Target, the addiction module antitoxin from the Terrabacteria group: MYRVEISPAADRDLEKLKSRIRMQDFEQLRNAVRSLAEEPRPRGVRKIRGTKKAYRIRVGNYRVVYDVYDSDNLVLILQIARRSETTYRQ

Starting nanobody (VHH): EVQLVESGGGVVQPGRSLRLSCAASGFWFSFYVMHWVRQAPGKGLEWIGNINQGGSTNYNPSLKSLVTISRDDSTNTLYLQMNSLRAEDTAIYYCARLLIYYGNHSYWGKGTLVTVSS

Folding the sequences together gives this model.
């Protein structure tokens, strides 16, 4: 069982989403965060090239980027961002 | 702004049970691991345990048989159930949203005092 922590940057991302996120996307994000505690590398996860421990998952219209520290049983969420229609970043 | 408000403290007799509550506001409660910590008079902070986003708990081994942490994400409320209270359980009880990795991004309530009379 991993501890899932929200970085200061991701905390600010969540604050920006409060007024505009659809309930369906909010629920999908919440469920994804819960699921990372049990399985930090779910089906469909992408490891971010050029990093030692960073991963990315798609959650509805959003992307969640996080680090996994297996020795500490820790998932640190780094970014929660709306997926760009035209641009893939990181 | 993040706010955490504990309640339910008071004076109780040894051997009794007590349930503390923590009302959370100003953030999406269901996204965060939440913690209970206590401080007995003249002592340092003692971690009681935490509860993750899915309801799984971890406890201080010395307190594991005496406490239960739960959460209700629909009411943004964290709970601490304490059983078989002893005088040594007299303390101020805090709920907290801790960010262990960054250290300085943690939020604490004001605490609620529990006094177990001998």
């Amino acid at each position: 069982m991993y501890r899932v922590e929200i970085s200061p940057a991701a905390d600010r991302d969540l604050e920006k989403l409060k007024s505009r996120i659809r309930m369906q996307d909010f629920e999908q994000l919440r469920n994804a965060v819960r699921s990372l505690a049990e399985e930090p590398r779910p089906r469909g996860v992408r490891k971010i090239r050029g990093t030692k421990k960073a991963y990315r998952i798609r959650v509805g219209n959003y992307r969640v980027v996080y680090d996994v520290y297996d020795s500490d049983n820790l998932v640190l969420i780094l970014q929660i961002a709306r997926r760009s229609e035209t641009t893939y970043r990181q | 702004e993040v706010q955490l408000v504990e309640s339910g403290g008071g004076v109780v007799q040894p051997g009794r049970s007590l349930r503390l509550s923590c009302a959370a506001s100003g953030f999406w409660f269901s996204f965060y691991v939440m913690h209970w910590v206590r401080q007995a008079p003249g002592k340092g902070l003692e971690w009681i345990g935490n509860i993750n986003q899915g309801g799984s708990t971890n406890y201080n081994p010395s307190l594991k048989s005496l406490v239960t942490i739960s959460r209700d994400d629909s009411t943004n409320t964290l709970y601490l159930q304490m059983n078989s209270l002893r005088a040594e359980d007299t303390a101020i009880y805090y709920c907290a949203r801790l960010l262990i990795y960054y250290g300085n991004h943690s939020y604490w309530g004001k605490g609620t005092l529990v006094t177990v009379s001998s």

The site had a helical side, where target L14, F26, L29 and V33 formed a hydrophobic patch bordered by D11, K18, R30 and R34, and a strand side comprising V4, E5, I6, Y69, L74 and L76. CDR1 faced mainly the helices and CDR3 mainly the strands and nearby P8, while CDR2 touched both sides. Numbering is sequential along each chain rather than following an antibody scheme. All structures and binding changes were computed, not measured.

## Trial 1: Y32S

With Y32S in CDR1, predicted affinity fell relative to the starting design, the initial reference. The tyrosine had rested against target I6 and hydrogen-bonded to D11. Serine kept a hydroxyl but made no lasting contact, probably because it was too short to reach.

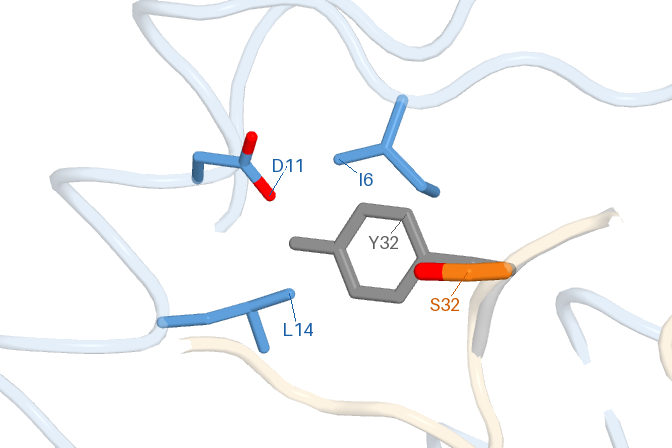
Y32S beside target I6, D11 and L14, with the old side chain gray, the new one orange and target residues blue. Here and below, any dashes link polar atoms that lie close in one sampled model; the text counts only contacts that most of the models share.

## Trial 2: S30D and Y32F

Pairing S30D with Y32F in CDR1 made predicted affinity fall sharply. Where serine had touched target R30, aspartate formed salt bridges with R30 and R34. Phenylalanine retained target I6 but lacked the hydroxyl for D11, and the pose shifted. The new bridges apparently did not compensate, though either substitution could have been responsible.

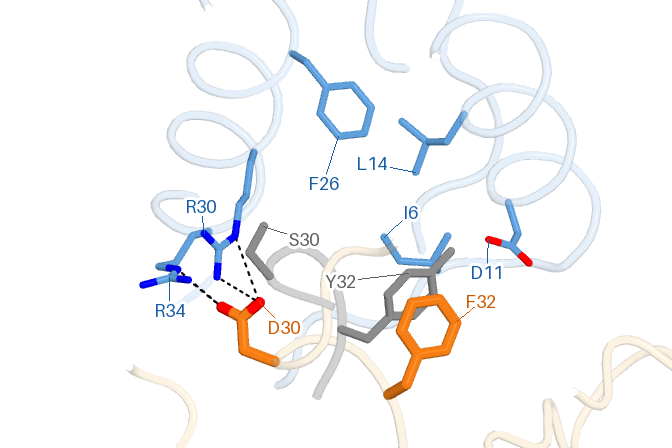
S30D and Y32F near target I6, D11, R30 and R34.

## Trial 3: F31D

F31D in CDR1 brought a steep fall in predicted affinity. The ring had nestled among target L14, F26, L29, R30 and V33, and the variant could not be placed reliably. A small, charged side chain presumably suited this largely hydrophobic patch poorly.

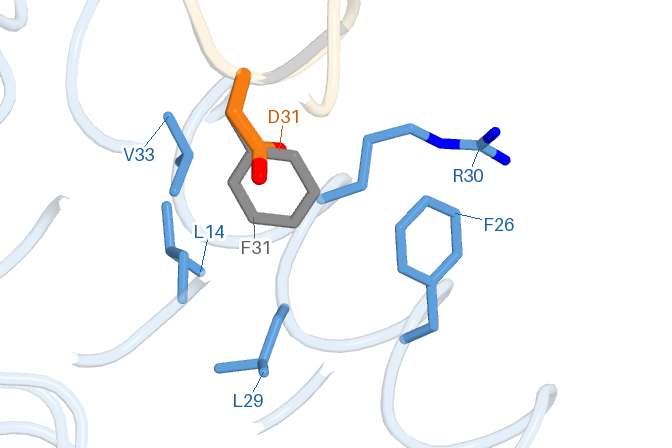
F31D laid onto the reference pose, among target L14, F26, L29, R30 and V33.

## Trial 4: G54E

After G54E in CDR2, predicted affinity fell. Glycine had only grazed target R34. Glutamate lay against it but also approached target E38, while binder Q53 lost its own R34 contact. Repulsion between the two carboxylates was a plausible cost.

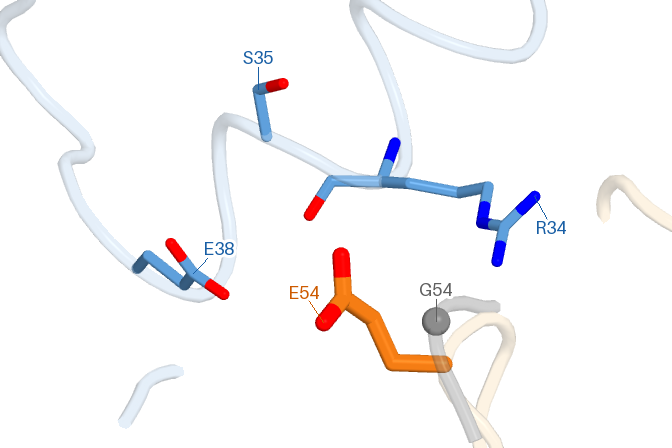
G54E near target R34, S35 and E38.

## Trial 5: Y32G

Y32G removed the CDR1 side chain altogether, and predicted affinity fell a long way. Nothing remained there to reach target I6 or D11, and no dependable pose emerged. Glycine may also have loosened the loop.

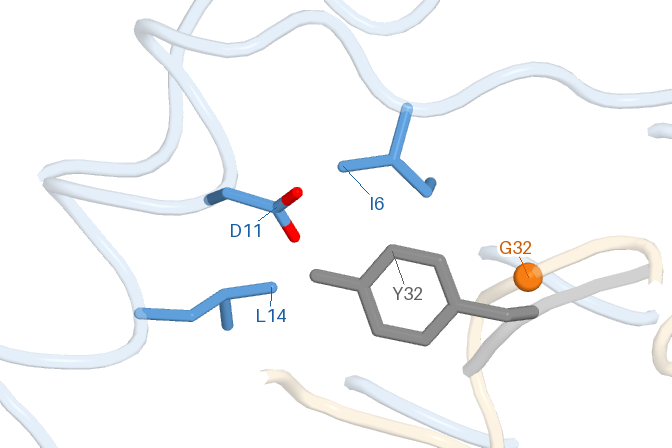
Y32G with target I6, D11 and L14.

## Trial 6: W28L and H105L

W28L in CDR1 came with H105L in CDR3, and predicted affinity fell. Binder L28 kept target L14, K18 and F26 but lost L17 and I21, whereas position 105 still met target P8. Reduced packing at 28 was a possible cause, but was not isolated.

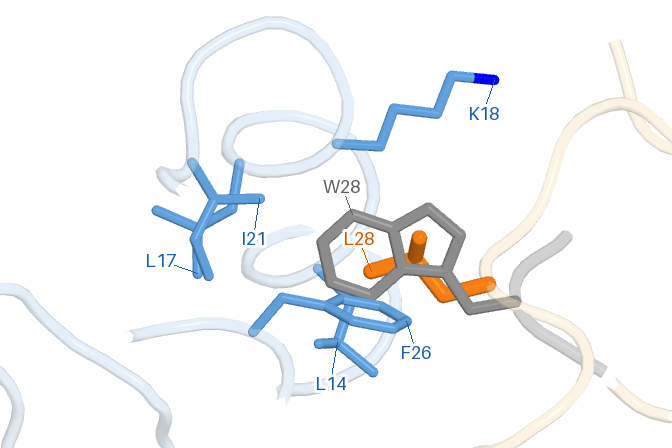
W28L among target L14, L17, K18, I21 and F26.

## Trial 7: S30T and Y32A

The CDR1 pair S30T and Y32A gave a large fall in predicted affinity. Threonine touched target R30 as serine had, but alanine lost I6 and D11, and binder F31 slipped off target F26. The missing tyrosine seemed the likelier cause, given the single substitutions at 32.

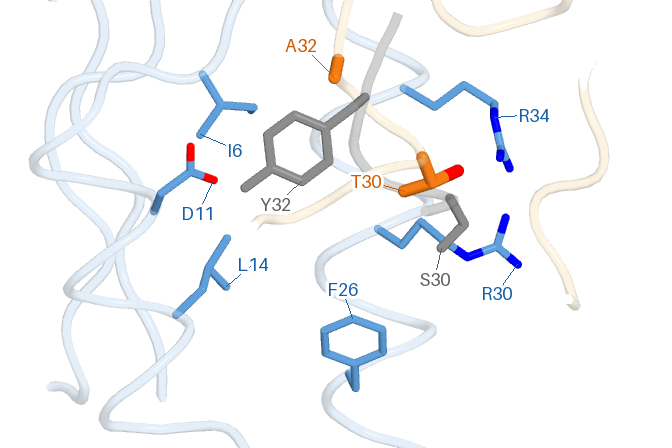
S30T and Y32A near target I6, D11 and R30.

## Trial 8: L99R

L99R in CDR3 left predicted affinity essentially unchanged. Arginine traded leucine's packing against target E5 and P8 for a hydrogen bond to the I6 backbone and a salt bridge with D11. Gains and losses perhaps cancelled, and the reference kept its leucine.

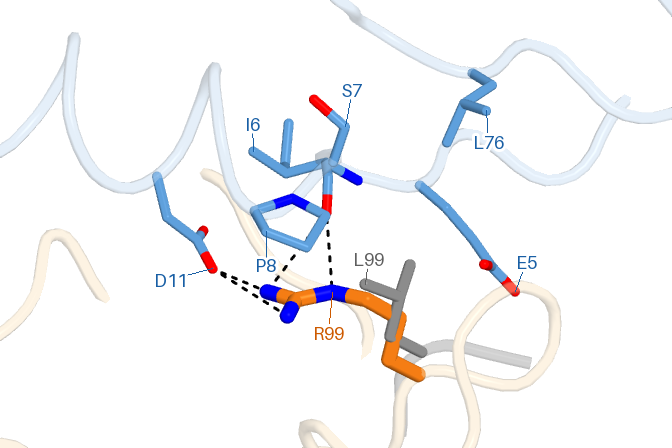
L99R beside target E5, I6, P8 and D11.

## Trial 9: L98E

With L98E in CDR3, predicted affinity fell steeply. Leucine had made no persistent target contact, glutamate merely brushed target I6, and binder L99 lost target P8. These contacts hardly explained so large a fall; the leucine may have supported the loop from within.

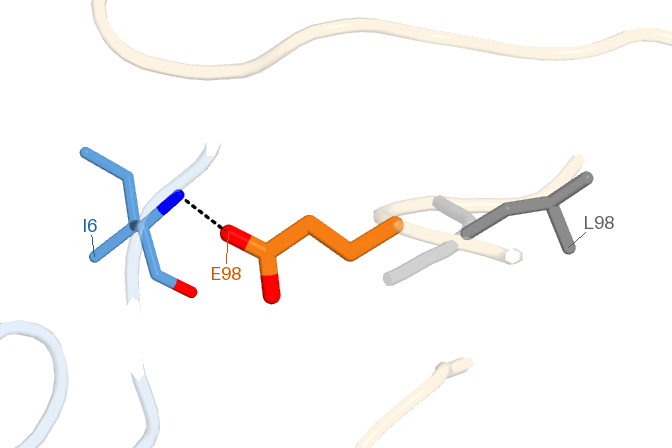
L98E beside target I6.

## Trial 10: W28F and L99V

W28F in CDR1 came with L99V in CDR3, and predicted affinity rose. Phenylalanine kept target L14, K18, I21 and F26, losing only L17. Valine gave up leucine's packing and just skimmed target E5 and I6. The smaller ring may have fitted better, but the contacts did not explain the gain. Both substitutions entered the reference.

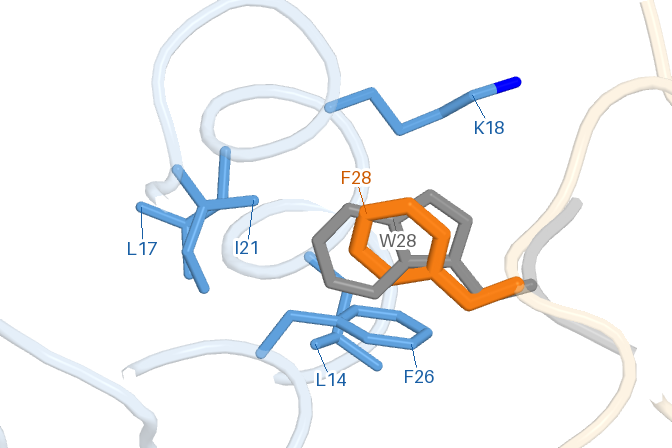
W28F among target L14, L17, K18, I21 and F26.

## Trial 11: S30R and V99P

Combining S30R in CDR1 with V99P in CDR3 made predicted affinity fall far below the new reference. The pose was too uncertain to assign contacts. Arginine might have been repelled by target R30, which serine had touched, or proline might have distorted CDR3.

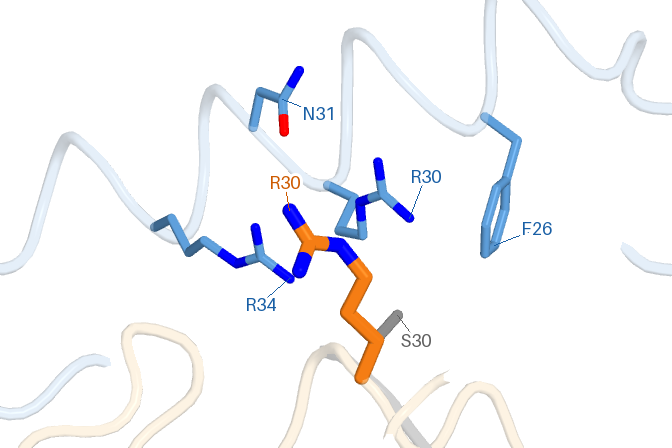
S30R laid onto the reference pose, near target F26, R30, N31 and R34.

## Trial 12: S30W and G54D

S30W in CDR1 and G54D in CDR2 together produced a sharp fall in predicted affinity. The small original residues had sat beside target R30 and R34, respectively, and the variant found no convincing placement. Crowding by tryptophan and an acid near target E38 were both possible causes.

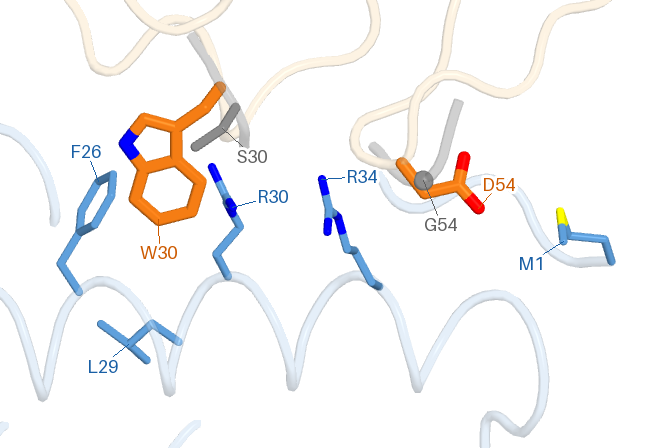
S30W and G54D near target F26, R30 and R34.

## Trial 13: Y101K

With Y101K in CDR3, predicted affinity rose, and the variant became the reference. Lysine lost the hydrogen bond to target Y69 but preserved the backbone bond to E5 and the packing against Y69, L74 and L76. Its aliphatic stem apparently sufficed, and its charge may have suited the nearby target acids E5 and D72, although no salt bridge appeared.

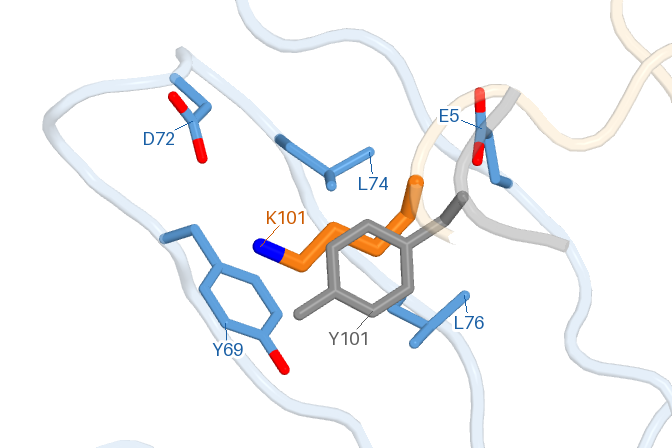
Y101K beside target E5, Y69, D72, L74 and L76.

## Trial 14: G54E and L98R

When G54E in CDR2 accompanied L98R in CDR3, predicted affinity fell heavily. Glutamate again approached target E38. Arginine, like leucine in this reference, scarcely reached target E5, yet binder I100 and K101 both lost their backbone hydrogen bonds to it. That disruption probably added to the cost seen with G54E alone.

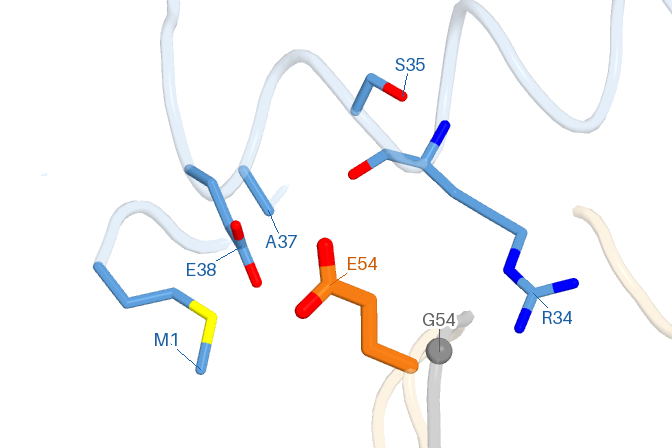
G54E near target R34, A37 and E38.

## Trial 15: S30W and Y32L

S30W and Y32L, both in CDR1, led to a large fall in predicted affinity. No trustworthy pose remained. Leucine could not reproduce the tyrosine's hydrogen bond to target D11, and tryptophan may have crowded target R30, but their effects could not be separated.

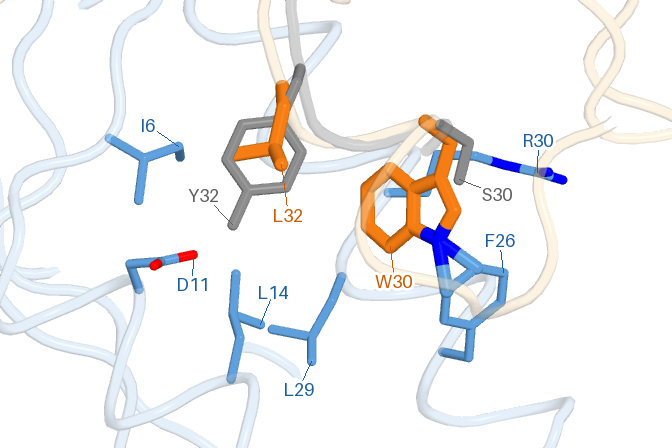
S30W and Y32L near target I6, D11, L14 and R30.

## Trial 16: V99L and H105F

After V99L and H105F in CDR3, predicted affinity rose, and both joined the reference. The restored leucine again lay against target E5 and P8, and binder S56 regained target M1. Phenylalanine met target P8 as histidine had. A more hydrophobic cover for that proline may have helped, though neither substitution was tried alone.

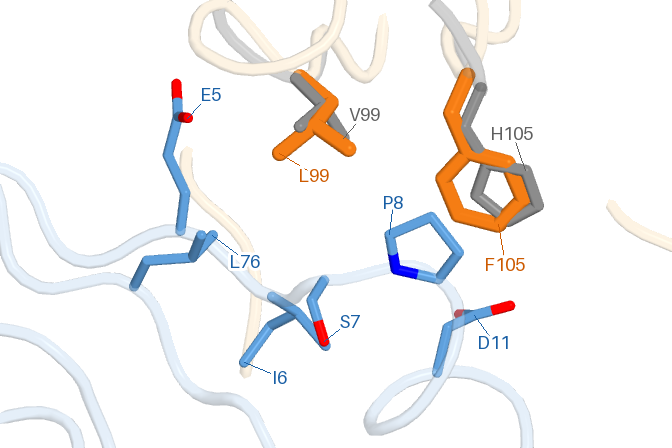
V99L and H105F around target E5, I6 and P8.

## Trial 17: S56I and K101G

S56I in CDR2 and K101G in CDR3 made predicted affinity fall. Isoleucine engaged target M1 less than serine had. Glycine lost target Y69, L74 and the backbone bond to E5, while binder I100 lost its E5 bond and binder Y102 left target L76. A side chain at 101 probably helped steady this stretch.

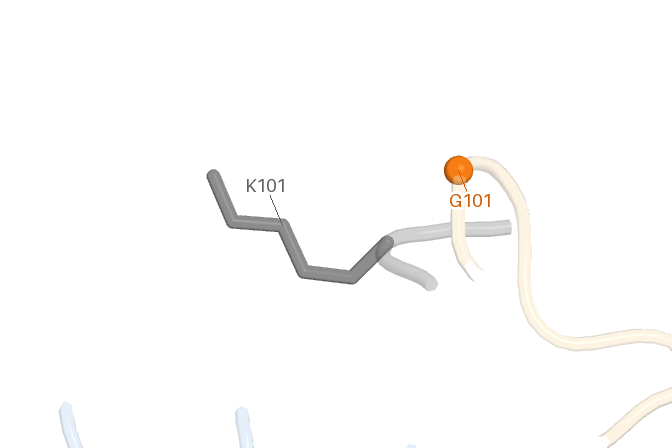
K101G with the reference binder laid onto the new pose, and no target residue close enough to draw.

## Trial 18: Y32S and K101Y

With Y32S in CDR1 and K101Y in CDR3, predicted affinity fell sharply. Serine lost target I6, L14 and D11, and tyrosine kept target Y69 and L74 without the backbone bond to E5. Binder G26 also lost its backbone bond to target K18. Both incoming residues had fared worse in single comparisons, so their costs plausibly combined.

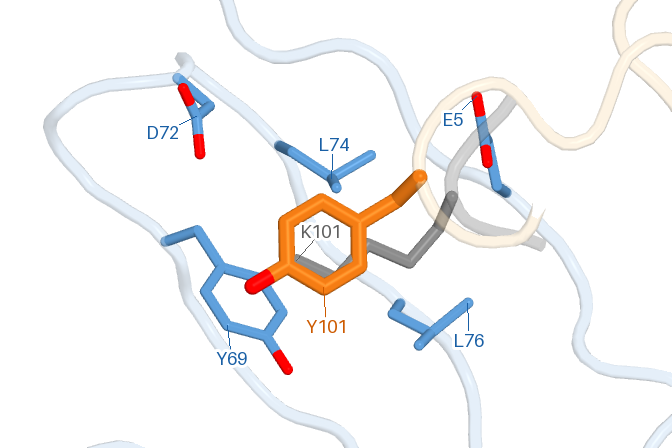
K101Y beside target E5, Y69, L74 and L76.

## The final design

The best design came from trial 16. It carried W28F, Y101K and H105F, and its predicted affinity was far above that of the start.

Final sequence: EVQLVESGGGVVQPGRSLRLSCAASGFFFSFYVMHWVRQAPGKGLEWIGNINQGGSTNYNPSLKSLVTISRDDSTNTLYLQMNSLRAEDTAIYYCARLLIKYGNFSYWGKGTLVTVSS

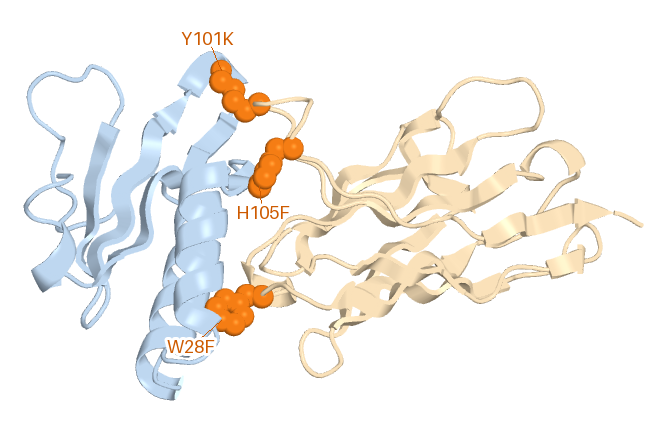
The final complex, target pale blue and binder pale orange, with the side chains changed by W28F, Y101K and H105F as orange spheres.

On the helical side, the predictions favored an aromatic CDR1: F28 and F31 against the hydrophobic patch, and Y32 offering a ring to target I6 and a hydroxyl to D11. Binder R97 formed a salt bridge with target D11 and binder Q53 bonded to the target V4 backbone, though neither was varied.

In CDR3, they favored backbone hydrogen bonds from I100 and K101 to target E5, lysine over tyrosine at 101, and hydrophobic L99, Y102 and F105 around target P8, with arginine tolerated at 99.

They disfavored shortening binder Y32, placing an acid at 31 or 54, and putting a charge at 98. Keeping a small serine at 30 and avoiding proline at 99 or glycine at 101 also looked preferable, although that evidence came only from paired substitutions.